The target is the anti-sigma-28 factor FlgM C-terminal domain-containing protein from Ignatzschineriaceae.

Target sequence: MDVEGEAYKIKRENLINLAKNSGLDPKKSEIVIDAMIDIIKSRLGALSGGKYVISENTAVMIKNKINENIGLLY

Starting minibinder sequence: MDWKELLKFRLEEVEKEIPVLRDPAFEEFFREVVEDFIKKVSKKLGKGSSKPITNAIPQIAKVLLSLPGNDDLD

Computed backbone of the complex, before any changes:
């Protein structure tokens, strides 16, 4: 399962297959994935805006990792 | 059974499986993402597929929000 060379990076197709195995059809899975991406992107800016008590360095690391995960699903 | 409440419960269980969410600031961010997601999903998907939604979506959320744990933030 990790023969793709990126053991912790999941592609959109992997999520769709995971959801299909649980009974969620691919069209609904796409809606869910897109909705989560939209919500996460809209809230990522708040991590640096002082709403949460985290260091700027930590906020940058979290934003980079989430953006990387989302980029694999683009 | 109200699928929105079951989905919220399942997503909150995912929180326990993601070590980085032990940080209170990120936990708050995650909970706000969950609330927005349930609102948007309920509008887009309707009530037709509650069981597949509640089984598949927490795993999708886990992947999207699987940030580096404390070992990755260090």
């Amino acid at each position: 399962m990790d023969v793709e060379g990126e053991a912790y990076k999941i592609k959109r197709e992997n999520l769709i297959n995971l959801a299909k195995n649980s009974g969620l059809d691919p069209k609904k899975s796409e809606i869910v994935i897109d909705a989560m991406i939209d919500i996460i992107k809209s809230r990522l800016g708040a991590l640096s805006g002082g709403k949460y008590v985290i260091s700027e360095n930590t906020a940058v690391m979290i934003k980079n990792k989430i953006n990387e995960n989302i980029g694999l699903l683009y | 059974m109200d699928w929105k409440e079951l989905l919220k419960f399942r997503l909150e269980e995912v929180e326990k499986e993601i070590p980085v969410l032990r940080d209170p600031a990120f936990e708050e961010f995650f909970r706000e993402v969950v609330e927005d997601f349930i609102k948007k999903v309920s509008k887009k998907l309707g009530k037709g597929s509650s069981k597949p939604i509640t089984n598949a979506i927490p795993q999708i959320a886990k992947v999207l929000l699987s940030l580096p744990g404390n070992d990755d933030l260090d």

All structures and effects on binding are computed, not measured, and reflect how a structure prediction model judges the interface.

## Mutant 1

Phe26Trp + Leu45Asp in the binder is predicted to be damaging, so the starting design remains the template. Binder Phe26 originally rests against target Ile62 and Ile66, and Leu45 against target Lys28 and Ile31. The mutant cannot be placed reliably; either extra bulk or a new charge could disturb this packing.

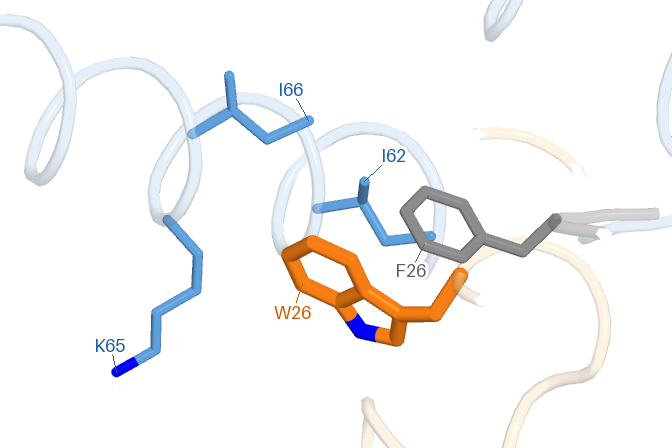
Phe26Trp beside target Ile62, Lys65 and Ile66, with the old side chain gray, the new one orange and target residues blue. In every panel, a dashed line is a polar contact in that particular model; the text follows the consensus of the predictions, so the two can differ.

## Mutant 2

Phe29Pro + Lys44Arg + Leu67Ile gives a large predicted loss, with no dependable binding mode. The template's Phe29 nestles among target Arg43, Leu44, Leu47 and Tyr52, while Lys44 and Leu67 meet target Ile31 and Lys65, respectively. Proline removes the ring and probably distorts the binder's second helix, although its effect is not isolated.

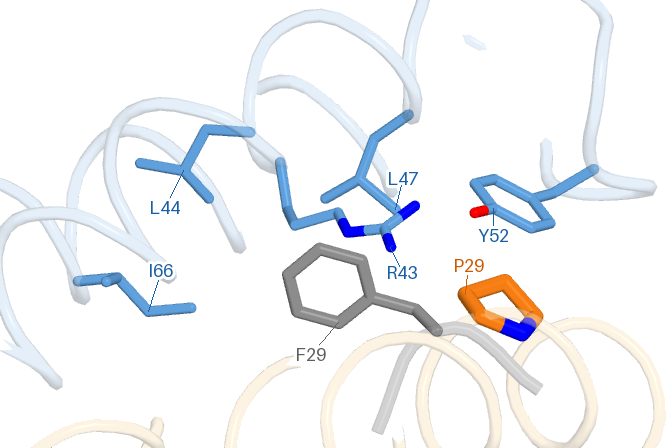
Phe29Pro with target Arg43, Leu44, Leu47, Tyr52 and Ile66.

## Mutant 3

Asn55Tyr + Ile57Val is predicted to be tolerated, ranking about level with the template, which is retained. Like asparagine, binder Tyr55 lies against target Ser22. The shorter Val57 leaves target Val32 and only grazes Met36, suggesting some latitude in this part of the binder's third helix.

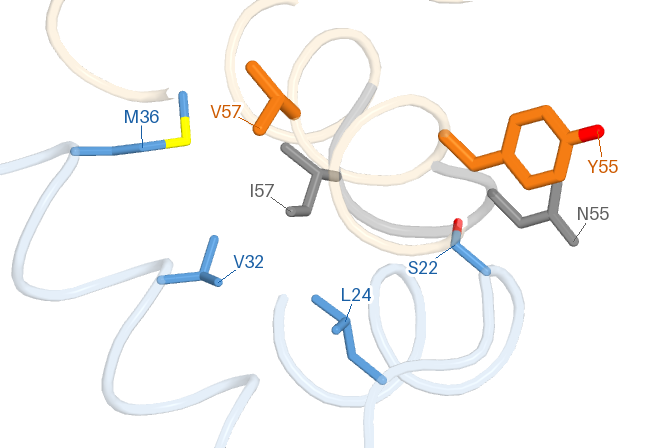
Asn55Tyr + Ile57Val with target Ser22, Leu24, Val32 and Met36.

## Mutant 4

Ala25Ile + Glu32Tyr ranks far worse, and its placement is uncertain. In the template, Ala25 touches target Tyr52, Val53 and Ile54, while Glu32 forms salt bridges to target Arg43 and Lys51 and a hydrogen bond to Tyr52. Removing the negative charge facing this basic patch is a plausible cause.

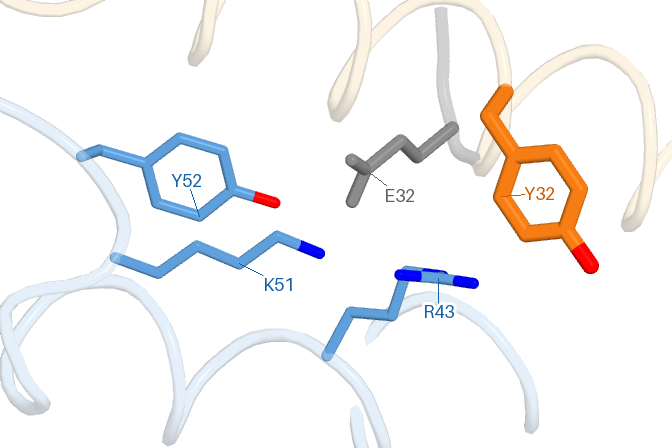
Glu32Tyr, overlaid on the template's pose, with target Arg43, Lys51 and Tyr52.

## Mutant 5

With Phe29Ile + Val63Phe, predicted binding is much weaker, and no trustworthy complex emerges. Isoleucine may not cover the surface around target Leu47 and Tyr52 as the flat ring does. Alternatively, phenylalanine may crowd the site where binder Val63 meets target Ile10 and Leu15.

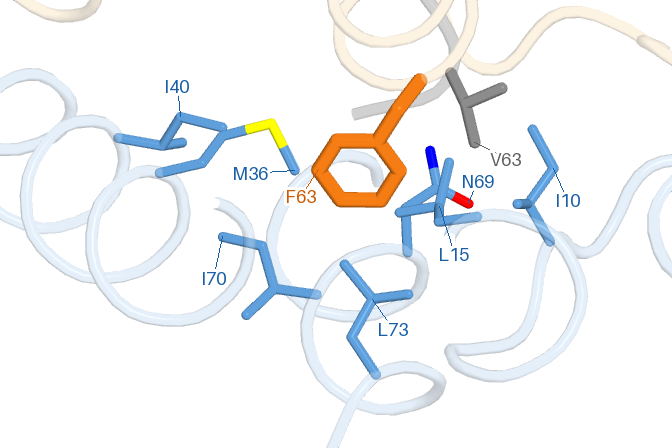
Val63Phe with target residues including Ile10, Leu15 and Met36.

## Mutant 6

Pro52Ser + Leu64Tyr is expected to hurt. The template's Pro52 sits against target Gly23 and Leu24, and its Leu64 against target Met36, Ile40 and Leu73. Both substitutions add hydroxyl groups that may suit these nonpolar surfaces poorly, but the new contacts cannot be assigned with confidence.

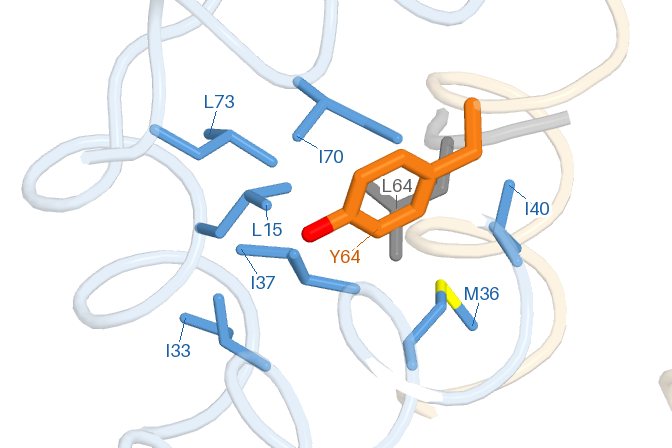
Leu64Tyr with target residues including Met36, Ile40 and Leu73.

## Mutant 7

Phe37Met is predicted to be advantageous and becomes the template. Methionine keeps the ring's contacts with target Met36 and Ile39, gives up Val32 and Ala35, and reaches Ile40. A flexible hydrophobic chain may fit this helical face better. Elsewhere, binder Trp3 and Leu7 gain target Asn14 and Leu18, respectively, while binder Glu32 loses its salt bridge to target Arg43.

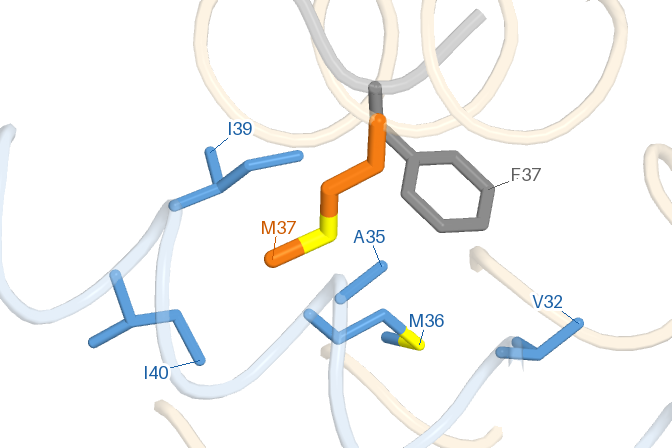
Phe37Met with target Val32, Ala35, Met36, Ile39 and Ile40.

## Mutant 8

Val33Thr + Asn70Arg brings a predicted gain and is carried forward. Threonine preserves valine's packing against target Arg43 and adds a hydrogen bond to it, while binder Glu32 recovers its salt bridge there. Binder Arg70 merely brushes target Tyr8, where asparagine had no stable partner. Better polar pairing around target Arg43 seems the likelier explanation, though neither substitution is tested alone.

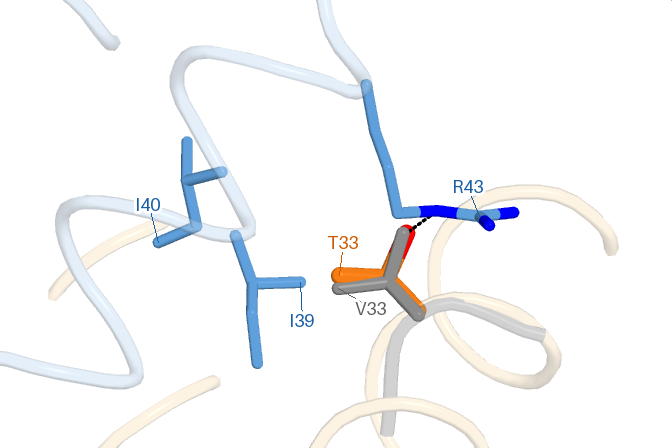
Val33Thr with target Ile39, Ile40 and Arg43.

## Mutant 9

Leu65Phe + Pro68Gly + Gly69Asp ranks better and is the next template. Binder Phe65 contacts target Ile40 and Ile66 as leucine did, perhaps filling the space more fully. Binder positions 68 and 69 make no persistent target contact before or after, so any contribution from them is probably indirect. The contacts do not single out a cause.

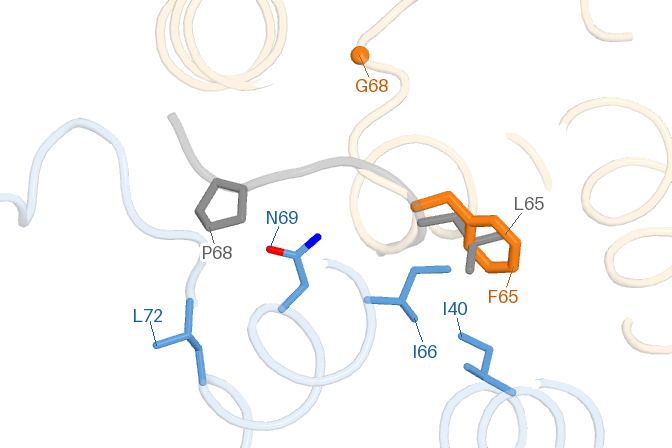
Leu65Phe + Pro68Gly with target Ile40, Ile66, Asn69 and Leu72.

## Mutant 10

Arg10His + Ile57Leu + Leu64Gln is predicted to be highly damaging, leaving the binding geometry unresolved. The template's Arg10 hydrogen-bonds to target Asn69 and the Tyr8 backbone, and its Ile57 meets target Val32 and Met36. Binder Leu64 touches target Ile40 and bonds through its backbone to target Asn69. Burying a polar glutamine could be costly, as could losing arginine's reach.

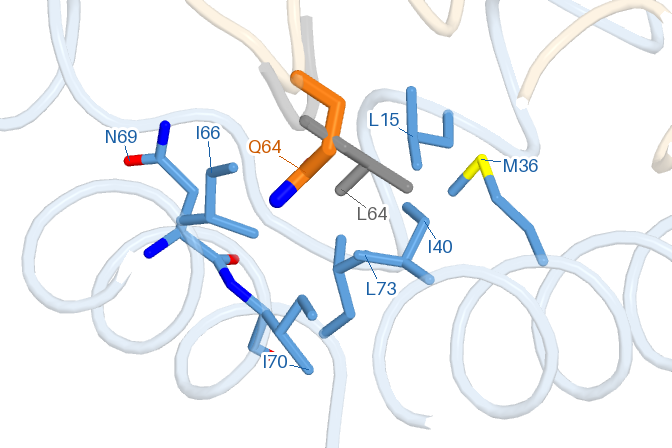
Leu64Gln with target residues including Met36, Ile40 and Asn69.

## Mutant 11

Predicted binding is far weaker for Phe29Leu + Ala56Ser. Binder Leu29 retains target Arg43, Leu47 and Tyr52 but misses Leu44, and binder Ser56 loses alanine's contact with target Ala19. The hydrogen bond from binder Thr33 and the packing of binder Pro52 also disappear. A smaller side chain at 29, a more polar one at 56, or both may loosen the fit.

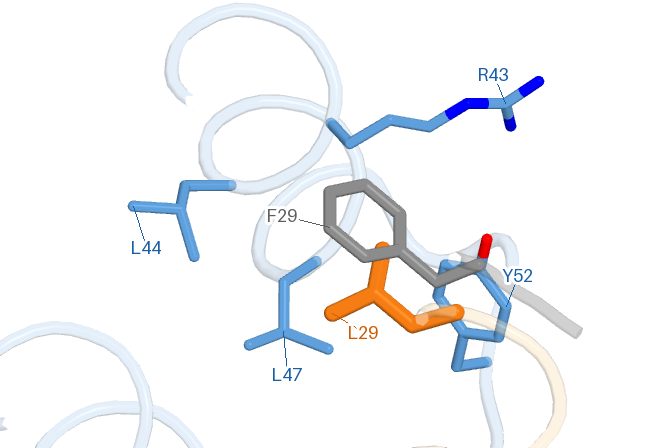
Phe29Leu with target Arg43, Leu44, Leu47 and Tyr52.

## Mutant 12

Glu28Val + Phe65Trp is expected to hurt considerably. Binder Val28 scarcely reaches target Tyr52, against which glutamate rested, while binder Trp65 keeps target Ile66 but loses Ile40. Binder Ser66 also loses its hydrogen bond to target Asn69. Valine may be too short, or tryptophan too large to sit as phenylalanine does.

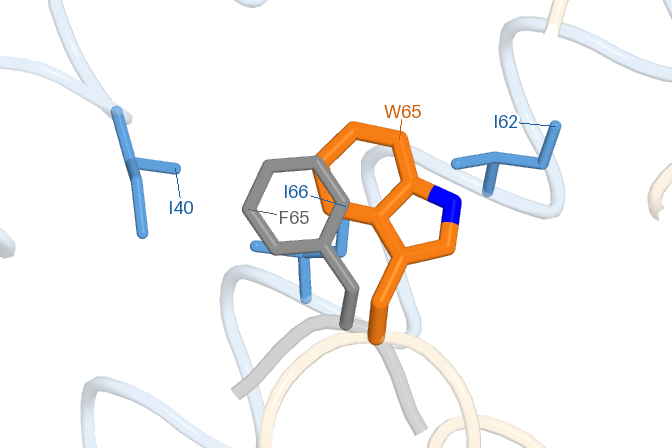
Phe65Trp with target Ile40, Ile62 and Ile66.

## Mutant 13

For Ala25Ile + Ser66Trp, predicted binding is stronger, and both substitutions enter the template. Binder Ile25 adds target Tyr52 to alanine's contact with Ile54. Binder Trp66 lies along target Lys65 and Asn69, exchanging serine's hydrogen bond to Asn69 for one to the Lys65 backbone. Both larger residues plausibly bury more surface. The recurrence of Ala25Ile points toward Glu32Tyr as the liability in mutant 4, although the templates differ.

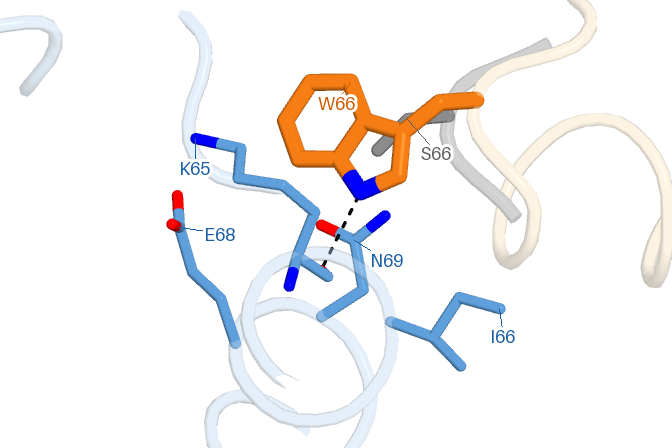
Ser66Trp with target Lys65, Ile66, Glu68 and Asn69.

## Mutant 14

Gly48Glu + Ile60Thr produces a large predicted loss. Binder position 48, previously without a steady partner, gains a salt bridge to target Lys28, and binder Thr60 keeps isoleucine's contacts with target Leu15 and Met36. These contacts do not explain the result, though a hydroxyl between hydrophobic residues may be unfavorable.

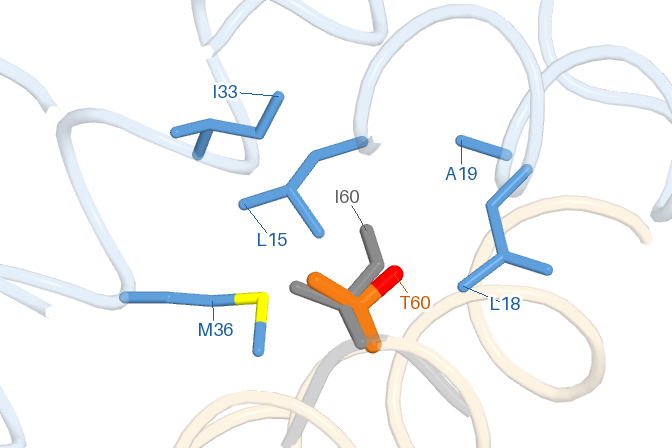
Ile60Thr with target Leu15, Leu18, Ala19, Ile33 and Met36.

## Mutant 15

Lys44Ile ranks far worse. Isoleucine still touches target Ile31, but the binder shifts: its Leu6 leaves target Tyr8, and its Ile18 leaves target Met61 and Lys65. New contacts, including a salt bridge from binder Asp36 to target Arg43, apparently do not compensate. The long, flexible lysine may accommodate the template's orientation better than a branched residue.

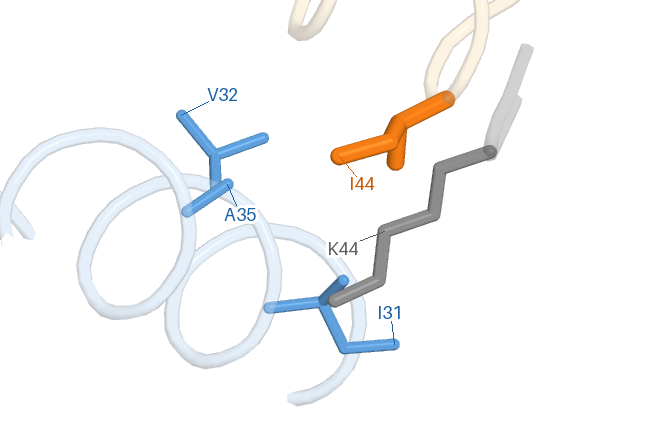
Lys44Ile, with the template overlaid on the new pose, beside target Ile31, Val32 and Ala35.

## Mutant 16

Ile60Thr + Trp66Gly is predicted to be strongly damaging. Binder Thr60 again retains target Leu15 and Met36, whereas Gly66 forfeits tryptophan's packing and hydrogen bond with target Lys65 and hardly reaches Asn69. Losing the ring is a plausible cause, but Ile60Thr also accompanies the loss in mutant 14.

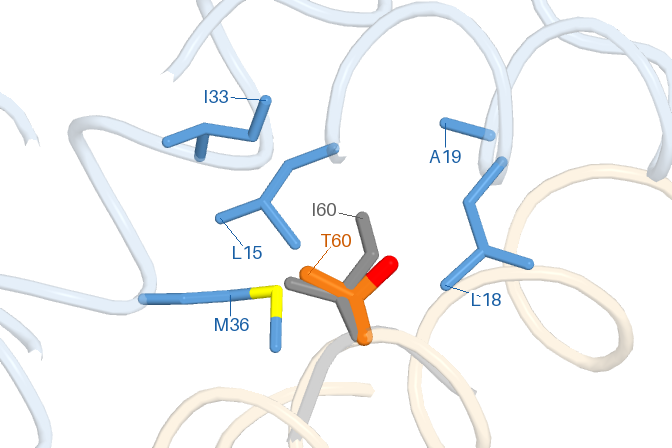
Ile60Thr beside target Leu15, Leu18, Ala19, Ile33 and Met36.

## Mutant 17

A large predicted loss follows Pro52Ala + Trp66Gly. Binder Ala52 preserves proline's contacts with target Gly23 and Leu24, while binder Gly66 only skims target Lys65 and Asn69 and lacks tryptophan's hydrogen bond. Together with mutant 16, this suggests that the indole matters, without isolating it.

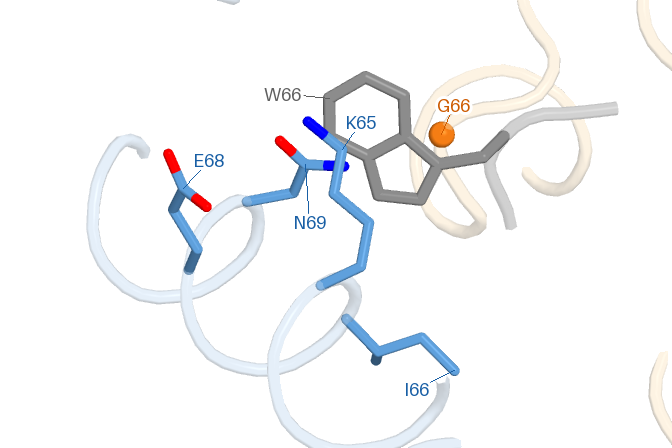
Trp66Gly with target Lys65, Ile66, Glu68 and Asn69.

## Final design and target preferences

Mutant 13 is the best design overall, ranking far better than the start, with a confidently predicted interface. It carries Ala25Ile + Val33Thr + Phe37Met + Leu65Phe + Ser66Trp + Pro68Gly + Gly69Asp + Asn70Arg.

Final sequence: MDWKELLKFRLEEVEKEIPVLRDPIFEEFFRETVEDMIKKVSKKLGKGSSKPITNAIPQIAKVLFWLGDRDDLD

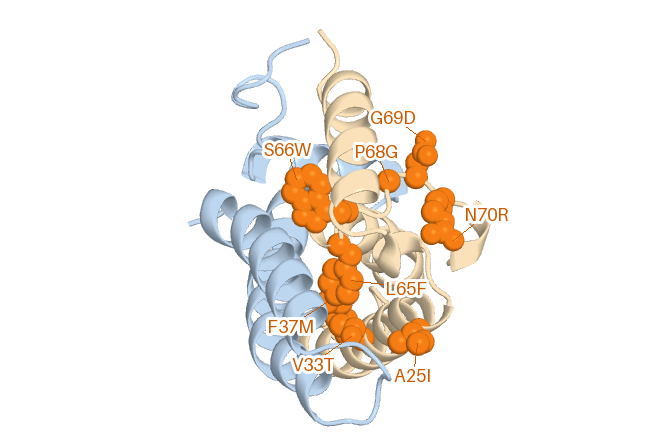
The final complex, with the target pale blue, the binder pale orange and side chains that differ from the start as orange spheres.

The predictions favor a closely fitted hydrophobic center, with binder Met37, Ile60, Leu64 and Phe65 covering target Leu15, Met36, Ile39, Ile40 and Ile66. Around it, they favor binder Phe29 against target Leu44 and Leu47, binder Ile25 against target Tyr52 and Ile54, and binder Trp66 along target Lys65 and Asn69. The target's basic Arg43 and Lys51 patch appears to suit an acid at binder position 32 and a small hydrogen-bonding residue at 33.

Only the preferences for methionine over phenylalanine at binder position 37 and lysine over isoleucine at 44 rest on single substitutions. Less directly, the predictions argue against removing the binder's rings at 29 and 66 or its charge at 32, placing polar groups at 56, 60 or 64, and enlarging 63 to phenylalanine or 65 to tryptophan.